# Side chains at the interface of a minibinder and an ASCH domain

The binder covers a mixed surface on an ASCH domain-containing protein. Strands present an exposed phenylalanine and several charged side chains, a neighbouring loop carries a methionine, and helices and further loops border the patch. Two helices of the 86-residue minibinder lie across it.

Target sequence: MSNKTFFKNLNERPFNAIVNRQKTIEIRANKNIFSENSINLINEGDFIIFKKMGSDDKLKCTVERKTLYRTVRDLLETEGTQPALSSTNNIEEGIKSIESIGNYKELIAKNGVFAIKLKDVHQI

Starting binder sequence: DELDEESWLELFEDFDDMVDNYLEKLKKEGIEMSRKEAYEKFSEIFEEALKKVKGGDEKEIKKKFLKSLLQKGLMTPSEVKKFMNQ

Computed backbone of the complex, before any changes:
């Protein structure tokens, strides 16, 4: 069975947190989009290559699992704030941060939010 | 505030949507291009915008990026308007 590779950009803080293994959960709103590189098409065993914005730095991760939650609170309570957040361990600050991304609050209310657990992280 | 860096995720997801939009247009025109090739093309232009708006916010970078895509013929004016309003 052939695994797919997905390409995503990250800002420096979350990128470095994944490199340092402090962050093992990537959080993405469910956009209900099924294009080739969409989060919706990611399955267990697939790969994600993250590129750090403004540099050639890349890291490759394996998707351990992908779980859909109804709310950011459910996600953070289940996965933990420490593995999911790069800037805070406070759940209320984490919810505010995630729901402040673009139209994430609206998207999550409509379609939910994914937790993507990452393993076998290494820079390439 | 320190949490503003995560707000850039919207711009990165818009970037992915723009690449997908471009590939869809090419497919309808009967032109095949790998996702890797399109991603690299858009990434070069995005990094140019990032350098030119150094220290600017993501909205200014998005505007510059979209303008560059328009100028290079990778987007139409209606597409620029669409993505500017997302």
């Amino acid at each position: 069975m052939s695994n797919k590779t997905f390409f995503k950009n990250l800002n420096e803080r979350p990128f470095n947190a994944i490199v340092n293994r402090q962050k093992t959960i990537e959080i993405r709103a469910n956009k209900n989009i099924f294009s080739e590189n969409s989060i919706n098409l990611i399955n267990e065993g697939d790969f994600i290559i993250f590129k750090k914005m403004g540099s050639d730095d890349k890291l490759k991760c394996t998707v351990e699992r992908k779980t859909l939650y109804r709310t950011v609170r459910d996600l953070l309570e289940t996965e933990g704030t420490q593995p999911a957040l790069s800037s805070t361990n406070n759940i209320e600050e984490g919810i505010k941060s995630i729901e402040s991304i673009g139209n994430y609050k609206e998207l999550i209310a409509k379609n939910g939010v994914f937790a993507i657990k990452l393993k076998d992280v290494h820079q390439i | 505030d320190e949490l503003d860096e995560e707000s850039w995720l919207e711009l990165f997801e818009d970037f992915d949507d723009m690449v997908d939009n471009y590939l869809e247009k090419l497919k309808k025109e009967g032109i095949e291009m790998s996702r890797k090739e399109a991603y690299e093309k858009f990434s070069e232009i995005f990094e140019e915008a990032l350098k030119k708006v150094k220290g600017g916010d993501e909205k200014e970078i998005k505007k510059k990026f979209l303008k560059s895509l328009l100028q290079k013929g990778l987007m139409t004016p209606s597409e620029v308007k669409k993505f500017m309003n997302q």

All structures here are generated by a model, and all effects on binding are predicted from them rather than measured. Each candidate adds swaps to the current lead, initially the starting binder, and is compared with it. Swaps always refer to binder positions.

## The contacts of helices 1 and 2

E5Y+F46I comes out behind in the prediction. In the current lead, binder Glu5 on helix 1 forms a salt bridge with target Arg13, and binder Phe46 on helix 2 rests against target Met53. Tyrosine gives up the charge, while isoleucine is shorter and branches near the backbone. Either could cost contact, but the candidate has no reliable pose to show which.

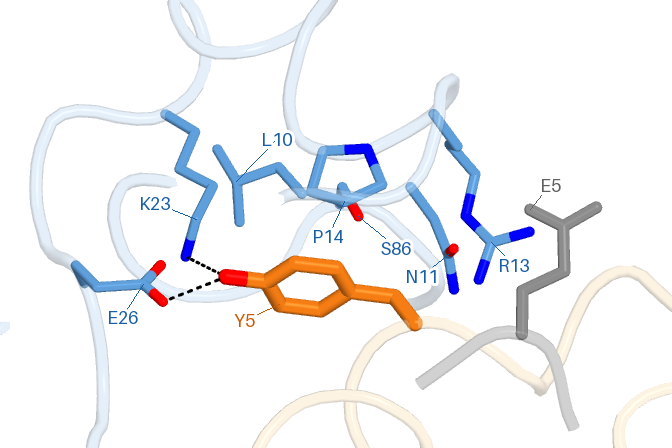
E5Y near target Asn11, Arg13 and Pro14, with the old side chain in gray, the new one in orange and target residues in blue. The close-ups each come from a single predicted structure, whose polar contacts are dashed; some don't hold up in repeat predictions, and the text doesn't count them.

F12K+L50Y also underperforms in silico. Binder Phe12 lies against target Asn9, Leu10, Asn11 and Met53, and binder Leu50 meets the same methionine. Lysine brings a charge to a site held by a nonpolar ring, and tyrosine adds bulk and a hydroxyl. Both could disturb the packing around Met53, although the model cannot place this candidate with confidence.

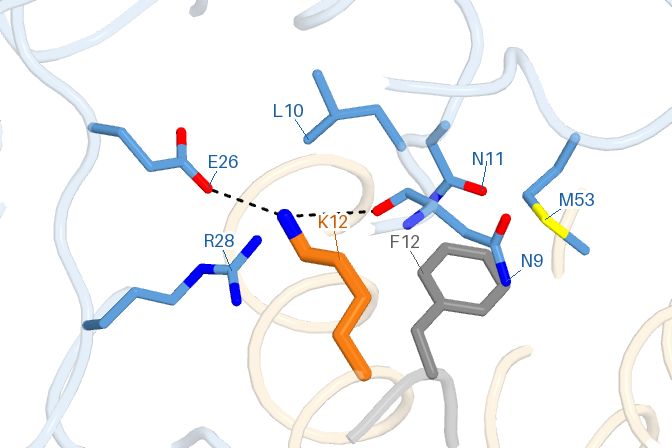
F12K beside target Asn9, Leu10, Asn11 and Met53.

For D16N+Y39W, predicted binding is weaker. Binder Asp16 pairs with target Lys8, while binder Tyr39 leans on target Phe7 and hydrogen-bonds to target Asn9. Asparagine keeps the shape of aspartate without its charge, and tryptophan needs more room than tyrosine. With the pose uncertain, a lost salt bridge and crowding are only possible explanations.

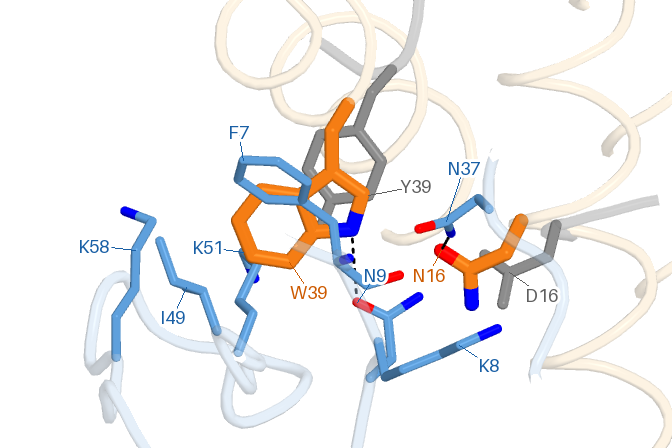
D16N+Y39W with target Phe7, Lys8, Asn9 and Asn37.

The predicted effect of E6L+E10F is negative. Binder Glu6 hydrogen-bonds to target Ser97 and touches Ile101, and binder Glu10 sits against target Gly102. Hydrophobic replacements might seem suited to a neighbouring isoleucine, but leucine cannot make the side-chain hydrogen bond, and the pair removes negative charge from helix 1. No dependable pose emerges to test that reading.

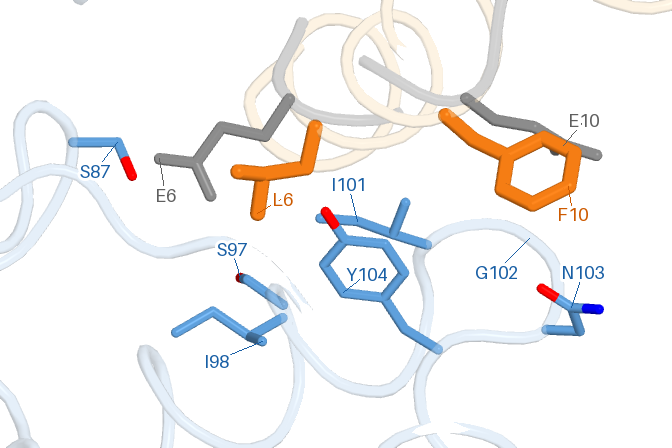
E6L+E10F next to target Ser97, Ile101 and Gly102.

E6M+F15N falls behind in the prediction too, again without a settled pose. Methionine is more flexible than leucine but likewise lacks the carboxylate that binder Glu6 offers target Ser97. Binder Phe15 only grazes target Asn9, so any cost of asparagine there may lie in the binder's own packing.

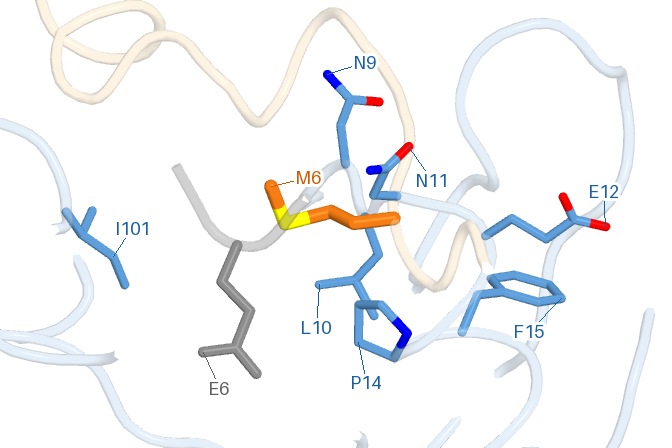
E6M, with the variant laid onto the earlier design's pose, shown with target Asn11, Pro14 and Ile101.

## Helix 2 along the strands and the Gly54 loop

Y39F+E47D comes out far ahead in the prediction. Without its hydroxyl, the binder's ring at position 39 loses the hydrogen bond to target Asn9 but now lies against target Phe7, Lys8, Asn9 and Lys51. The shorter Asp47 keeps the glutamate's salt bridge to target Lys51, and it adds packing on target Gly54 and a hydrogen bond to that residue's backbone. It also approaches the like-charged target Asp56.

Elsewhere, binder Lys36 meets target Phe7, binder Glu40 pairs with target Lys58, and binder Ser43 touches target Lys51. This suggests that the smaller side chains let helix 2 sit closer, though their contributions cannot be separated. Both swaps are carried forward in the current lead.

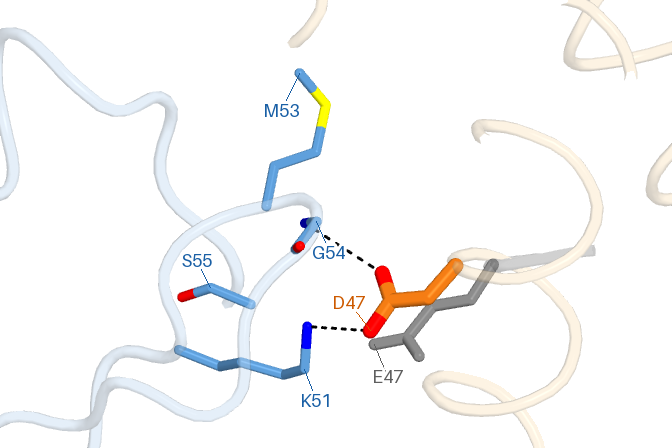
E47D beside target Lys51, Met53, Gly54 and Ser55.

With E40Y+D47E, predicted binding weakens. Binder Tyr40 contacts target Phe7 and Lys58 but cannot keep the salt bridge to the latter. The restored Glu47 still touches target Gly54, yet loses both the backbone hydrogen bond and the bridge to target Lys51. Added aromatic packing apparently does not repay these polar losses. Since position 40 changes too, this is not a clean test of aspartate against glutamate.

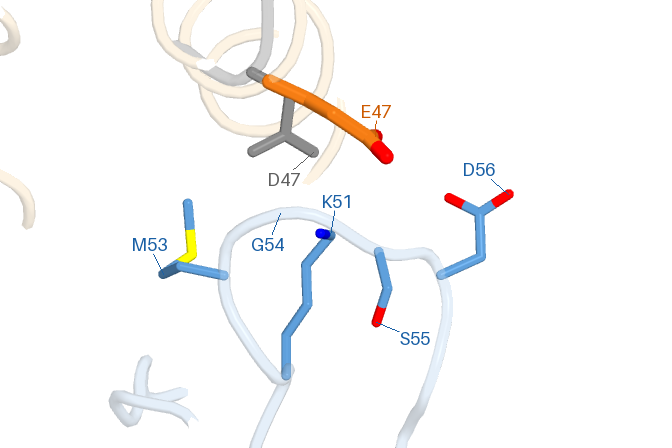
D47E with target Lys51, Gly54 and Asp56.

## The N-terminal end of helix 1

E2Y+W8H underperforms in silico by a wide margin. In the current lead, binder Glu2 touches target Ser97, and binder Trp8 rests on target Asn11 and Met53. In the candidate the pose shifts: Tyr2 only brushes Asn11, and His8 packs against and hydrogen-bonds to target Arg28 and Tyr104. Binder Glu6 moves to target Leu85 and Ser86, and both it and binder Leu9 leave target Ile101. The large indole may help hold the helix in register, and the new hydrogen bonds do not appear to compensate for the move.

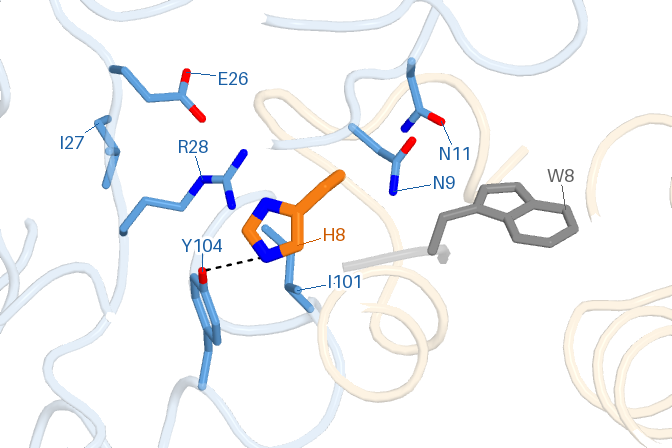
W8H, with the old binder laid onto the new pose, among target Asn11, Arg28, Ile101 and Tyr104.

The predicted effect of D4H+D47I is strongly negative. Binder Asp4 has only glancing contact with target Asn11 and Arg13, whereas binder Asp47 bonds to target Lys51 and the Gly54 backbone. An isoleucine side chain can make neither bond, so position 47 is the likelier cause. However, the candidate yields no trustworthy pose, and His4 may contribute.

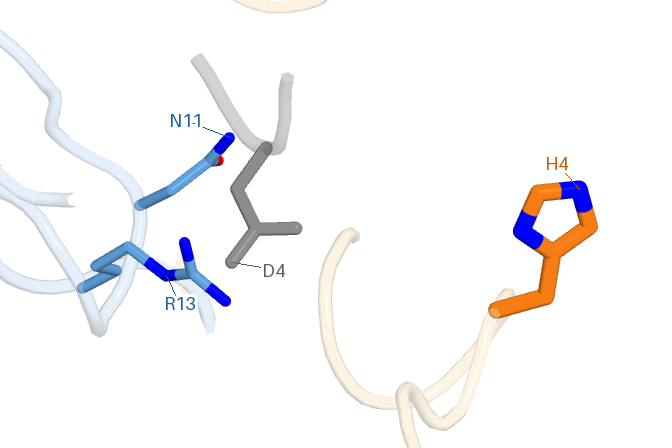
D4H, with the variant laid onto the earlier design's pose, near target Asn11 and Arg13.

E6Q+K36V lands far behind in the prediction. Binder Glu6 now contacts target Ser100 and Ile101, and glutamine keeps only Ile101. Valine at binder position 36 still touches target Phe7, as lysine does. Binder Leu3 even gains contact with target Ser97, and binder Asp16 a hydrogen bond to target Asn37. These modest changes do not explain so large a drop.

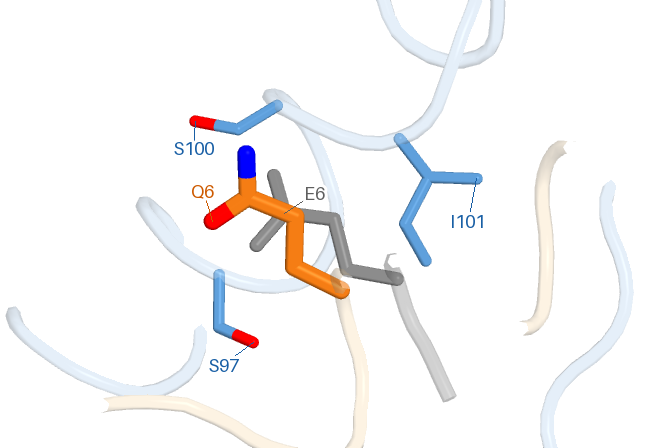
E6Q next to target Ser97, Ser100 and Ile101.

## Around Phe7 and the Ser35 loop

Predicted binding is much weaker for D16V+K36Q, and its pose is unresolved. Valine removes the salt bridge from binder Asp16 to target Lys8 and is poorly suited to a helix. Glutamine replaces the binder lysine lying on target Phe7. Both candidates that neutralize position 16 fare worse, which is consistent with a useful charge pair, though each carries a second swap.

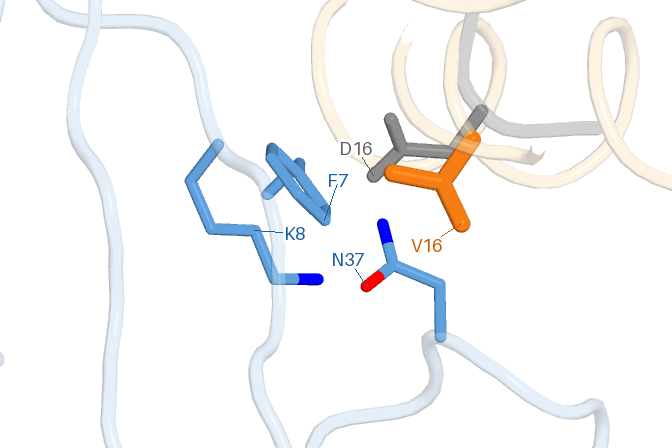
D16V with target Phe7, Lys8 and Asn37.

D20Q+F46M comes out about level in the prediction. Binder Asp20 skims target Ser35 and Asn37 in the current lead, and the longer glutamine reaches target Glu36. Binder Met46 keeps the phenylalanine's contact with target Met53, suggesting that a flexible nonpolar chain can stand in for the ring. Neither swap is retained.

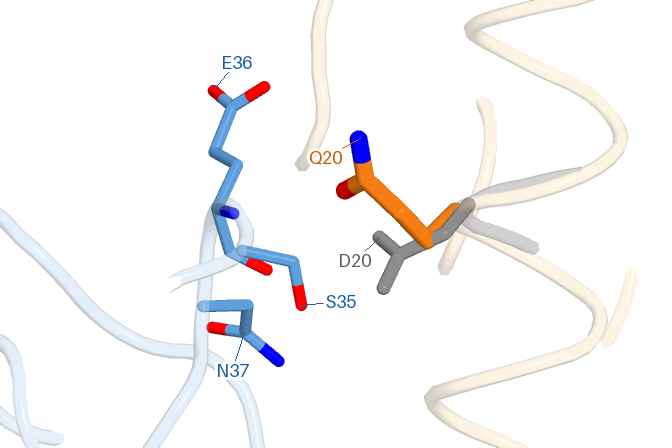
D20Q beside target Ser35, Glu36 and Asn37.

## The Glu26 strand and the contacts flanking Phe7

L9R+R35V outperforms the current lead in silico. Binder Leu9 makes only packing contacts, with target Arg28, Ile101 and Tyr104. Arginine keeps the packing on Arg28 and Ile101, while its charged tip forms a salt bridge with target Glu26 and hydrogen-bonds to Tyr104 and the target's Ile27 backbone. Those partners plausibly offset the like charge of Arg28.

On helix 2, Val35 keeps the old arginine's contacts with target Phe7 and Asn37 and adds target Glu36. Binder Asp17 also gains a salt bridge to target Lys31. Position 9 shows the richer change, but neither swap is tested alone. Both join the current lead.

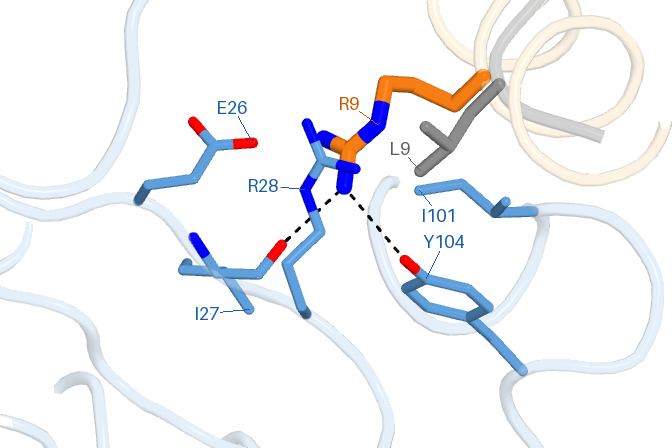
L9R among target Glu26, Ile27, Arg28, Ile101 and Tyr104.

K36E+K59E has a negative predicted effect. Binder Glu36 still lies on target Phe7, and position 59, on helix 3, has no stable target contact before or after. Binder Trp8 picks up target Asn11, while binder Asp20 loses a hydrogen bond to target Ser35. The contacts give no clear cause, though making an already acidic binder more negative could matter.

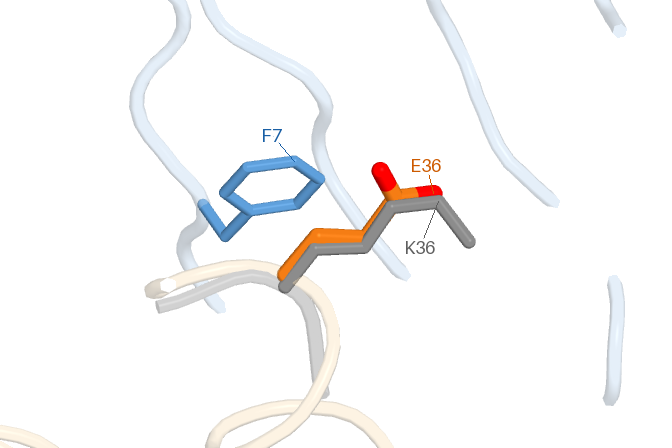
K36E against target Phe7.

E24K+K36E leaves predicted binding essentially unchanged, and the current lead stays. Binder position 24 makes no lasting target contact as either residue, and binder Glu36 again meets target Phe7. These two charge reversals cancel, so overall charge might explain the difference from the previous candidate. Lysine at position 36 does not appear essential.

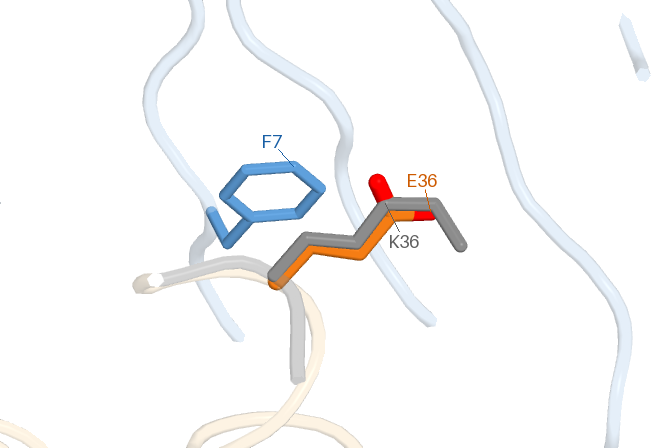
K36E, from the E24K+K36E candidate, beside target Phe7.

## The Asn9 strand and Lys51

F12L+S43L underperforms in silico. Binder Leu12 keeps target Asn9, Leu10 and Met53 but loses the ring's contact with Asn11. Binder Leu43 touches target Lys51 as serine does, but binder Phe39 loses that lysine, possibly displaced by the extra bulk.

Binder Glu5 gains contact with target Pro14, binder Glu6 a hydrogen bond to target Ser97, and binder Asp16 a salt bridge to target Arg28. Binder Asp47 also no longer sits close to target Asp56. These changes seem insufficient to offset the lost packing.

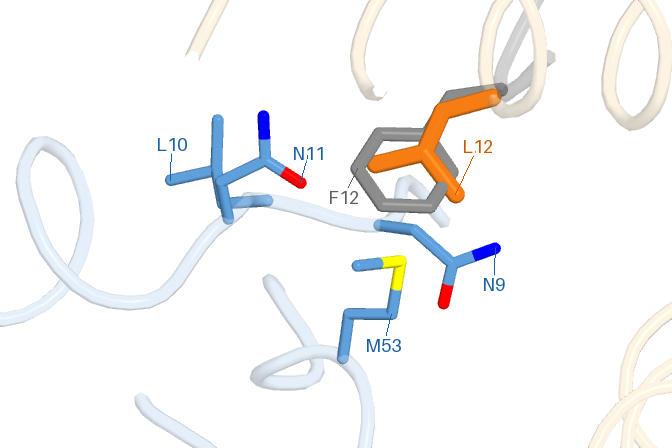
F12L with target Asn9, Leu10, Asn11 and Met53.

## What this surface wants from a binder

The best design overall carries L9R+R35V+Y39F+E47D. It comes out far ahead of the starting binder in the prediction, with a confidently modelled interface.

Its sequence: DELDEESWRELFEDFDDMVDNYLEKLKKEGIEMSVKEAFEKFSEIFDEALKKVKGGDEKEIKKKFLKSLLQKGLMTPSEVKKFMNQ

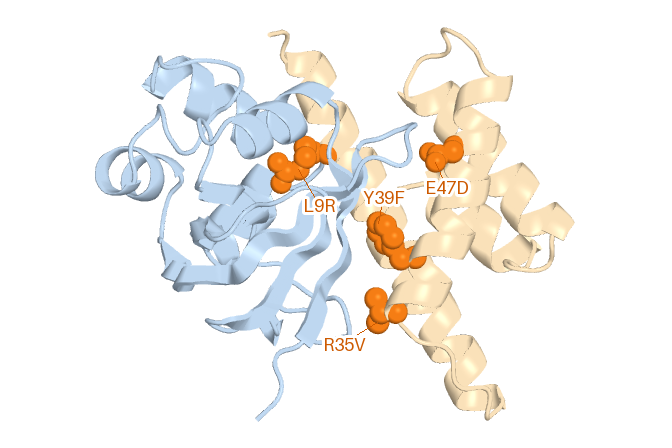
The whole final complex, with the target in pale blue, the binder in pale orange and the side chains that differ from the start as orange spheres.

The predictions favor nonpolar packing around target Met53, supplied by binder Trp8, Phe12, Phe46 and Leu50. Large aromatic rings look preferable at positions 8 and 12, while methionine appears tolerated at 46. Around target Phe7, they favor phenylalanine at binder position 39 and a compact valine at 35, with a small serine nearby at 43. Binder position 36 keeps its Phe7 contact with several side chains.

Around this packing, the predictions favor well-placed charges. Binder Arg9 reaches target Glu26, and the short binder Asp47 engages both target Lys51 and the Gly54 backbone. Binder Asp16 pairs with target Lys8, and binder Glu13 and Asp17 with target Lys31. Glutamate is worth keeping at binder position 6, beside target Ile101, since every candidate replacing it falls behind.

The changes to avoid, as far as the predictions go, are trading charge-paired acids for neutral or hydrophobic residues, shrinking the rings at 8 and 12, and adding bulk at 39 or 43. Every swap is tested with a partner, so the preference at any single position remains an inference.